User: The target is a YbaB/EbfC DNA-binding family protein from Streptomyces.

Target sequence: MTTPYDDEIDDLLRDYQDQRARLGDLQRSINEVAVTVTASRQVVRVTVGPQGQLLSVEFPTGAYRRLTPAELAEVLMTTFGQARDEAIAEVASMVAGGLPEGLDAEELLRGKADLTGILPEDPRMPATVRSYVETGRPARAEDSHDE

Starting nanobody, numbered sequentially along the chain: QVQLQESGGGLVAAGGSLRLSCAASGNTFSILLRGWYRQAPGKERELVASIRNSGKINYADSVKGRFTISRDNAKNTVYLAMASLKPEDTAVYYCAAAPQIVELDGIPVESAFDYWGQGTQVTVSS

Backbone model:
């Protein structure tokens, strides 16, 4: 026979597991972000990854040969900036729903804050339930506490 | 794999409205870009509208102000609301999805779209 605690724990565990699955999907989606931008006249093509990192630079045509080194460097940096801004915007939109009020996801991703440790464990999960989910052991009453 | 299913096509009088829907199923968590293409008989397929996961939208010039792309994340569905329809809007409309953003001059490139629906016919009568 099921007690009220059994149903409540099952519901909380299901909610937690659903949230963990969504976070796992989110992490995979972030890791796979790639933005490719090709400059006008196909002078240069740049691909940028989820941390704003440069993944590749290609010259799809011979058009780069008509530029001085200074001009080519300027187009490359502009194209990289565009691709980086777009990659960061996509990652920021993926994480925006999980940030505390007053934090800007794009600013955090651009290096204004260390993202490690910013995404807390679900602070709304009661400690007794979190202990059970993370360790697999039933929580004791003294493990719960007021937030 | 991602599967896309269009609905909402049909016959409509000029000046009328239709709303197309594109439901996605499968492993959609990696999709960054969804959009609508159309192909009229004897013409090349063209981008009508696209929406990025970040919310950025592109429209073809021929549909700006008349068509609106939107999405419902809970239903994993993208919509194309078409208003003030003209006979030249007659085409097969395809839903498409891309796992990466590839641009040329700020416009998504068709070859980046890995997933396509079977298409839905829209016919605008004069």

Reply: All structures and effects on binding described here are a model's predictions, with no experimental measurement behind them.

User: What does Q100L do in the binder's CDR3?

Reply: Q100L reduces predicted binding. Gln100 rests against Ala34 on a target strand, whereas the leucine design cannot be placed on the target with confidence. The polar amide may suit this strand's edge better than a branched hydrocarbon does. The starting design remains the running best.

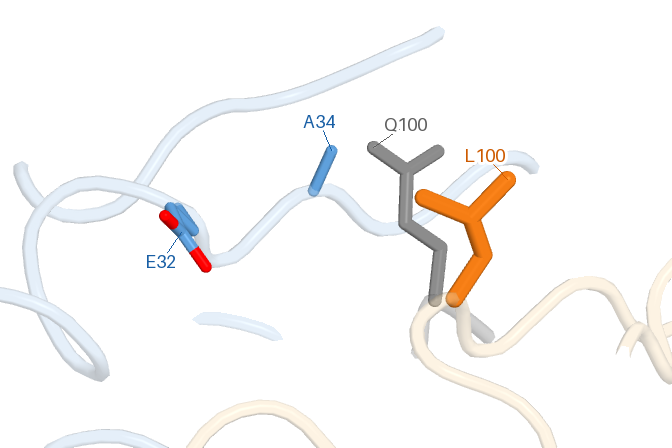
Q100L is overlaid on the earlier pose near target Glu32 and Ala34, with the old side chain gray, the new one orange and target residues blue. These views use one predicted model apiece and draw its polar contacts as dashes; a bond that most other predictions lack is treated as absent in the text.

User: What about N53Y in CDR2?

Reply: N53Y is predicted to be beneficial and becomes the running best. Asn53 only grazes the target's helical Glu90, Ser93 and Met94. Tyr53 lies against Ser93 and Met94 and makes a backbone hydrogen bond with Glu90. Its ring plausibly covers helix surface that the shorter asparagine hardly reaches.

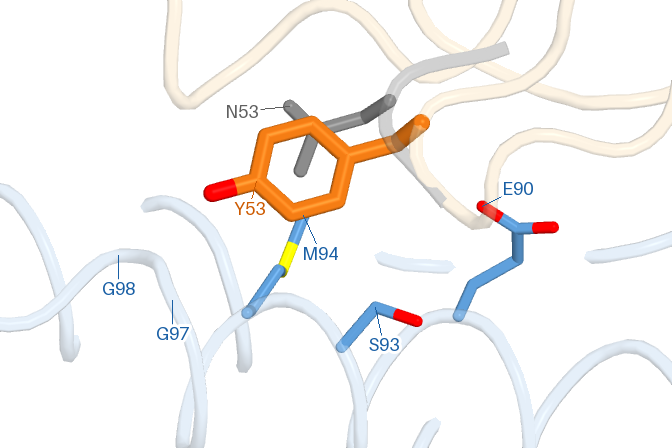
N53Y is shown with target Glu90, Ser93, Met94, Gly97 and Gly98.

User: How does adding V102D in CDR3 fare?

Reply: V102D is strongly disfavored by the calculation and is dropped. Val102 sits against the target's Thr36, and with aspartate no reliable binding arrangement emerges. The new charge lands beside the binder's Glu103 and near its Asp105, so the loop may become too acidic for a target surface that carries Glu86 and Glu90.

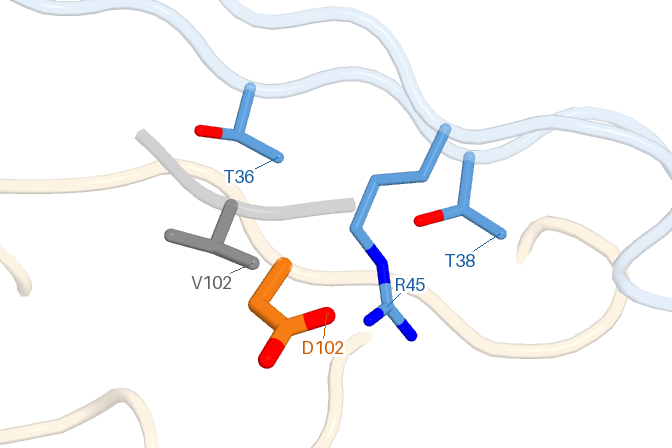
V102D is shown with target Thr36, Thr38 and Arg45.

User: And Y53W together with S54L?

Reply: This design scores far below the running best, so Tyr53 and Ser54 stay. Tyr53 covers the target's Ser93 and Met94, while Ser54 hydrogen-bonds to Glu90 through both backbone and side chain. With the two substitutions, the binder's placement becomes uncertain. Losing the serine hydroxyl or crowding the helix could be responsible, but neither substitution can be blamed alone.

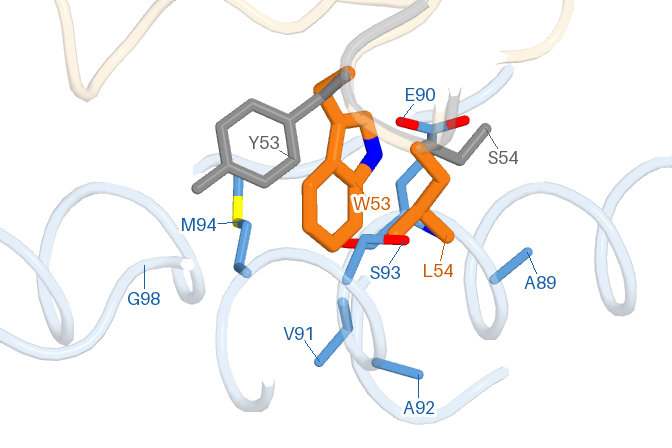
Y53W and S54L are overlaid on the earlier pose beside target Ala89 through Met94 and Gly98.

User: What happens with E103L in CDR3?

Reply: Predicted binding is improved, and E103L is carried forward. Glu103 pairs its backbone with the target's Thr36 and Thr38, but puts a negative charge near the target's Glu86. Leucine keeps the backbone hydrogen bonds and probably helps by removing that repulsion. Nearby, the binder's Lys56 gains a salt bridge to Glu86, while its Arg52 loses packing against Glu86 and Glu90.

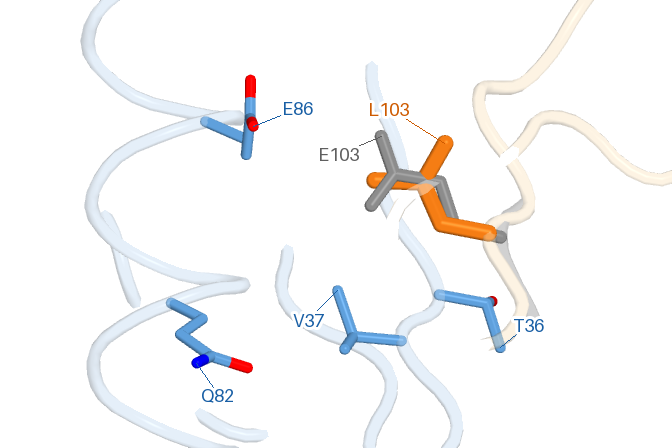
E103L is shown with target Thr36, Val37, Gln82 and Glu86.

User: What does V102D do on this background?

Reply: Here V102D is predicted to be helpful, and it joins the running best. Asp102 keeps valine's contact with the target's Thr36 and adds a salt bridge to Arg45. This design differs from the earlier V102D design only in having Leu103, so the neighbor decides the outcome. A likely reading is that the loop accommodates an acid at 102 only once the adjacent one is gone.

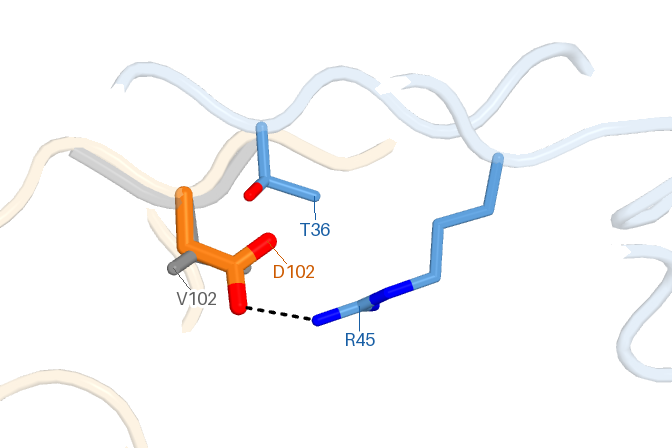
V102D is shown with target Thr36 and Arg45.

User: What if Y53N restores the original asparagine?

Reply: Predicted binding is essentially unchanged, and the running best keeps Tyr53. Asn53 gives up the packing on the target's Ser93 and Met94, and its backbone hydrogen bond goes to Ser93 instead of Glu90. That bond may compensate, though the contacts do not fully explain why tyrosine's earlier advantage fades.

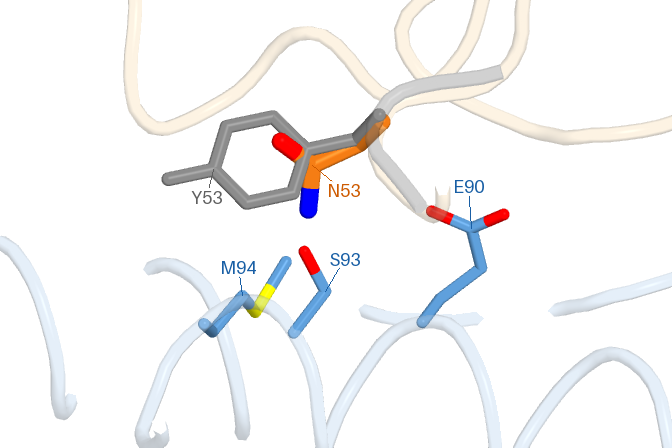
Y53N is shown with target Glu90, Ser93 and Met94.

User: How about I31L in CDR1 combined with D102V?

Reply: The pair is predicted to be neutral and is not retained. Neither isoleucine nor leucine at 31 touches the target consistently. Val102 still meets the target's Thr36 but loses the Arg45 salt bridge, while the binder's Asn27 gains contact with target Asp25 and a hydrogen bond to Ser29. These changes may offset each other, though their separate effects are unresolved.

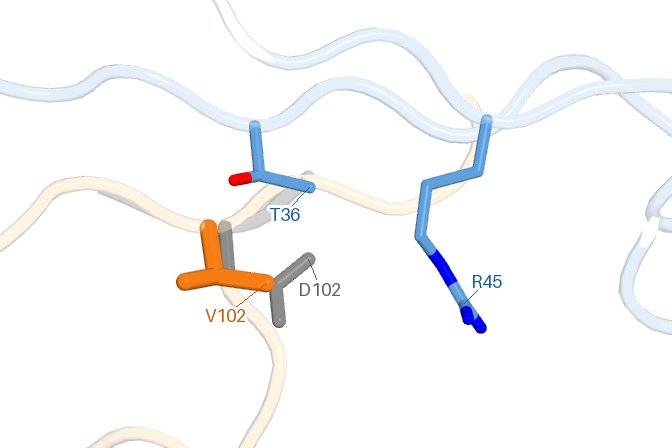
D102V is shown with target Thr36 and Arg45.

User: What is the effect of I101K in CDR3?

Reply: I101K sharply reduces predicted binding, so isoleucine stays. Ile101 forms backbone hydrogen bonds with the target's Ala34 and Thr36, and its side chain nestles against Val35 and Glu90, spanning strand and helix. The lysine design has no dependable docked structure. Despite the acids nearby, this site seems to need nonpolar packing, and partly burying a charge would be costly.

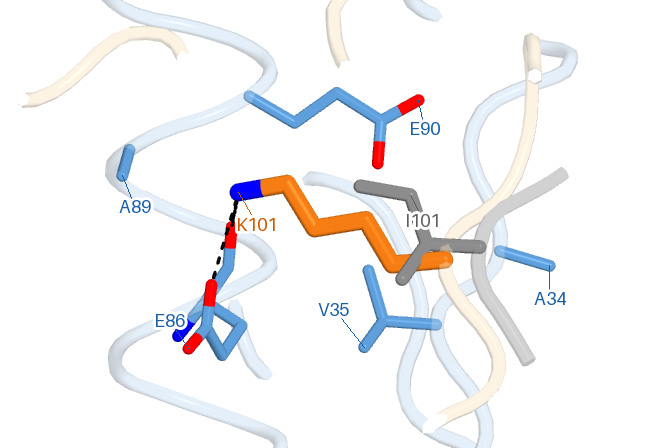
I101K is shown with target Ala34, Val35, Glu86, Ala89 and Glu90.

User: And L103F?

Reply: L103F scores below the running best and is set aside. Phe103 preserves the backbone pairing with the target's Thr36 and Thr38, but lacks the contact that Leu103 now makes with Glu86. The larger, rigid ring probably fits less well between strand and helix.

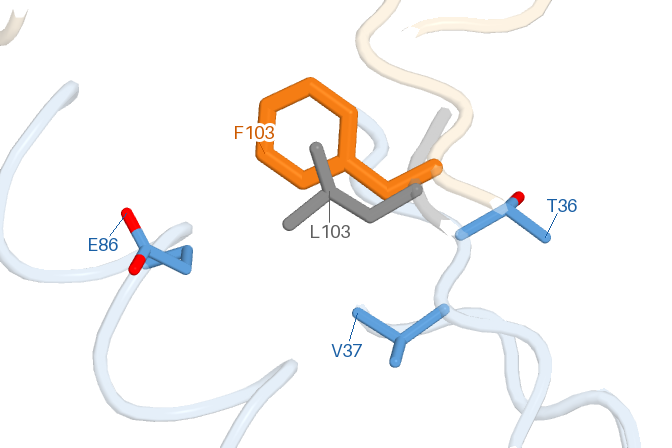
L103F is shown with target Thr36, Val37 and Glu86.

User: Back in CDR2, what does S54D do?

Reply: S54D is predicted to be strongly deleterious, and serine is kept. Ser54 touches the target's Ala89 and hydrogen-bonds to Glu90, while the aspartate design finds no convincing position on the target. Replacing a hydroxyl donor with a carboxylate would be expected to turn a hydrogen bond with Glu90 into repulsion.

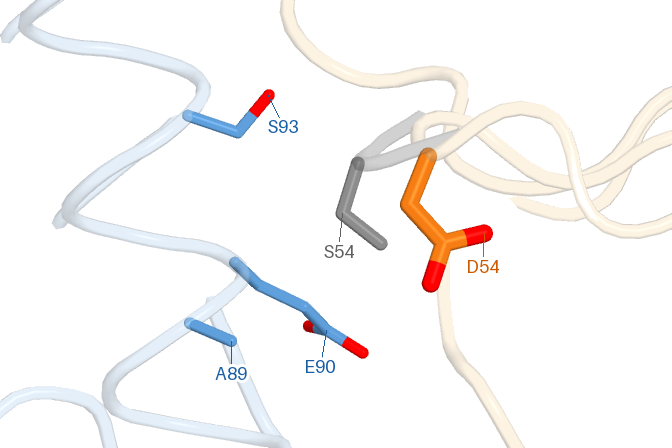
S54D is shown with target Ala89, Glu90 and Ser93.

User: What about S54K with D102M?

Reply: The calculation heavily disfavors this design, leaving the running best as it is. Lys54 loses serine's contacts with the target's Ala89 and Glu90 and instead forms a salt bridge with Glu106. Met102 still touches target Thr36 but cannot pair with Arg45. The binder's Tyr53 moves off Met94 onto Ala89 and Ala92, and its Leu32 meets Glu90, suggesting a shifted interface. Either substitution could contribute to the loss.

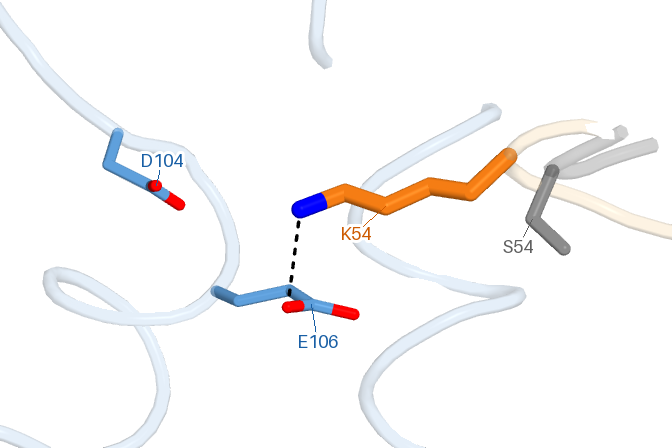
S54K is shown near target Asp104 and Glu106, with the old binder overlaid on the new pose.

User: How does K56T in CDR2 compare?

Reply: K56T is predicted to be harmless but brings no gain, so Lys56 stays. Thr56 makes no persistent target contact. The salt bridge to the target's Glu86 disappears, as does the packing of the binder's Leu103 on that residue. The bridge apparently adds little, perhaps because water competes for both charges.

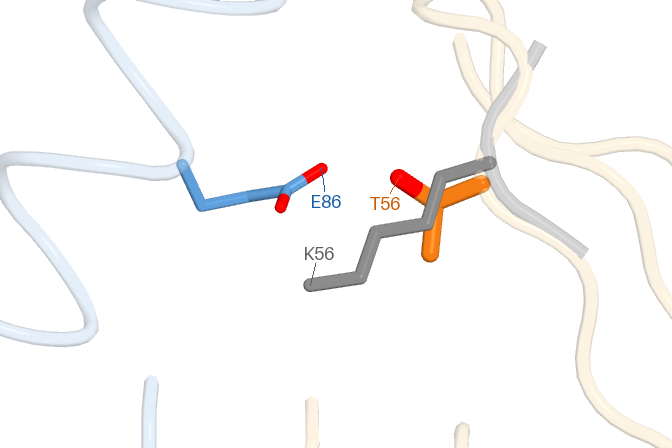
K56T is shown with target Glu86.

User: What do R52T and D105N do together?

Reply: They improve predicted binding, and this design becomes the running best. In CDR2, Arg52's salt bridge to the target's Glu86 gives way to a hydrogen bond from Thr52 to Glu90. In CDR3, Asn105 keeps the backbone pairing with target Thr38 and the packing on Ser40, but loses aspartate's hydrogen bond to Ser40.

Elsewhere, the binder's Asn27, Gln100 and Ile101 gain contacts with target Ser29, Val33 and Glu86, respectively, while its Leu103 loses contact with Glu86. A shorter residue at 52 and a less acidic CDR3 may let the loops settle better, but neither substitution is tested alone.

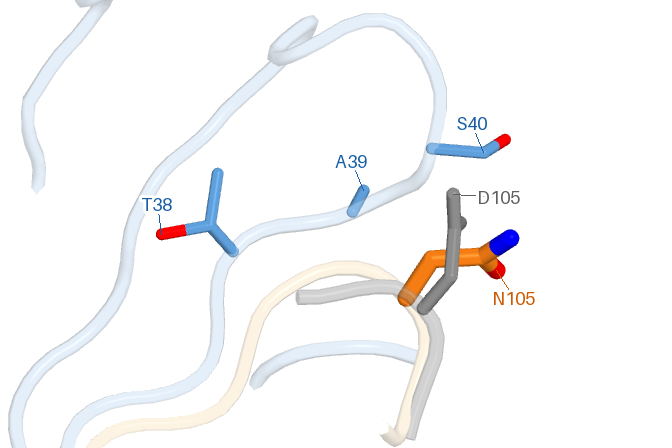
D105N is shown with target Thr38, Ala39 and Ser40.

User: And T28S in CDR1?

Reply: T28S leaves predicted binding about the same and is not adopted. Thr28 only brushes the target's Arg22, and Ser28 has no lasting contact. The binder's Phe29 trades target Gly98 for Met94, and its Asn27 loses the hydrogen bond to Ser29. Threonine's methyl group appears to matter little at this peripheral position.

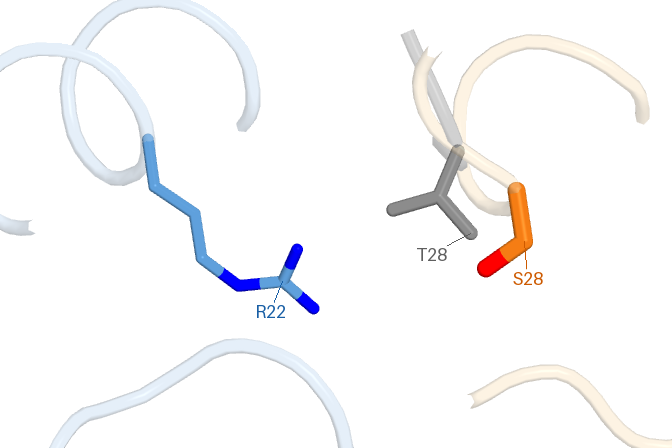
T28S is shown with target Arg22.

User: Which design is best overall?

Reply: It is the one carrying R52T, N53Y, V102D, E103L and D105N, which scores far above the starting nanobody in predicted binding and has a confidently modelled interface.

Final sequence: QVQLQESGGGLVAAGGSLRLSCAASGNTFSILLRGWYRQAPGKERELVASITYSGKINYADSVKGRFTISRDNAKNTVYLAMASLKPEDTAVYYCAAAPQIDLLNGIPVESAFDYWGQGTQVTVSS

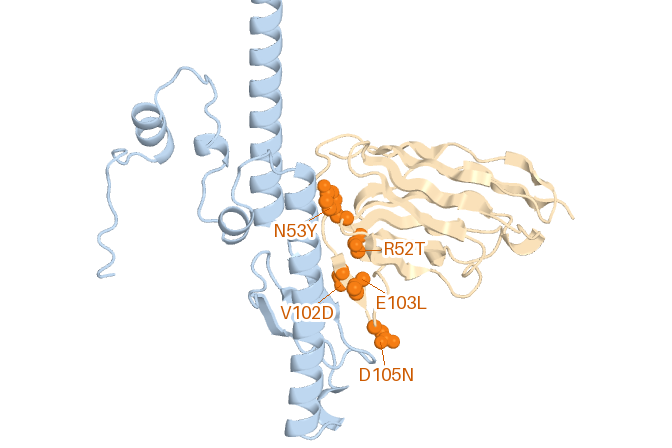
The final complex is shown with the target pale blue, the binder pale orange and the side chains that differ from the start as orange spheres.

User: What does this target want from a binder?

Reply: The predictions favor a CDR3 whose backbone pairs with the target strand at Thr36 and Thr38, through binder positions 101, 103 and 105. Along it, they favor polar glutamine at 100, nonpolar isoleucine at 101, and leucine over glutamate or phenylalanine at 103. Aspartate at 102 is favored beside Leu103, although its salt bridge to target Arg45 does not persist in the final model.

Against the target helix around Glu90, the calculations favor a small hydrogen-bond donor, serine, at binder position 54. Tyrosine at 53 is helpful or neutral depending on the background, and Thr52 and Asn105 are supported as a pair. In CDR1, Asn27, Phe29 and Leu32 make modelled contacts but are untested, while positions 28 and 56 tolerate the substitutions tried.

The predictions argue against adjacent acids at 102 and 103, lysine at 101, leucine at 100 and aspartate at 54. They also disfavor both paired substitutions that put a longer side chain at 54.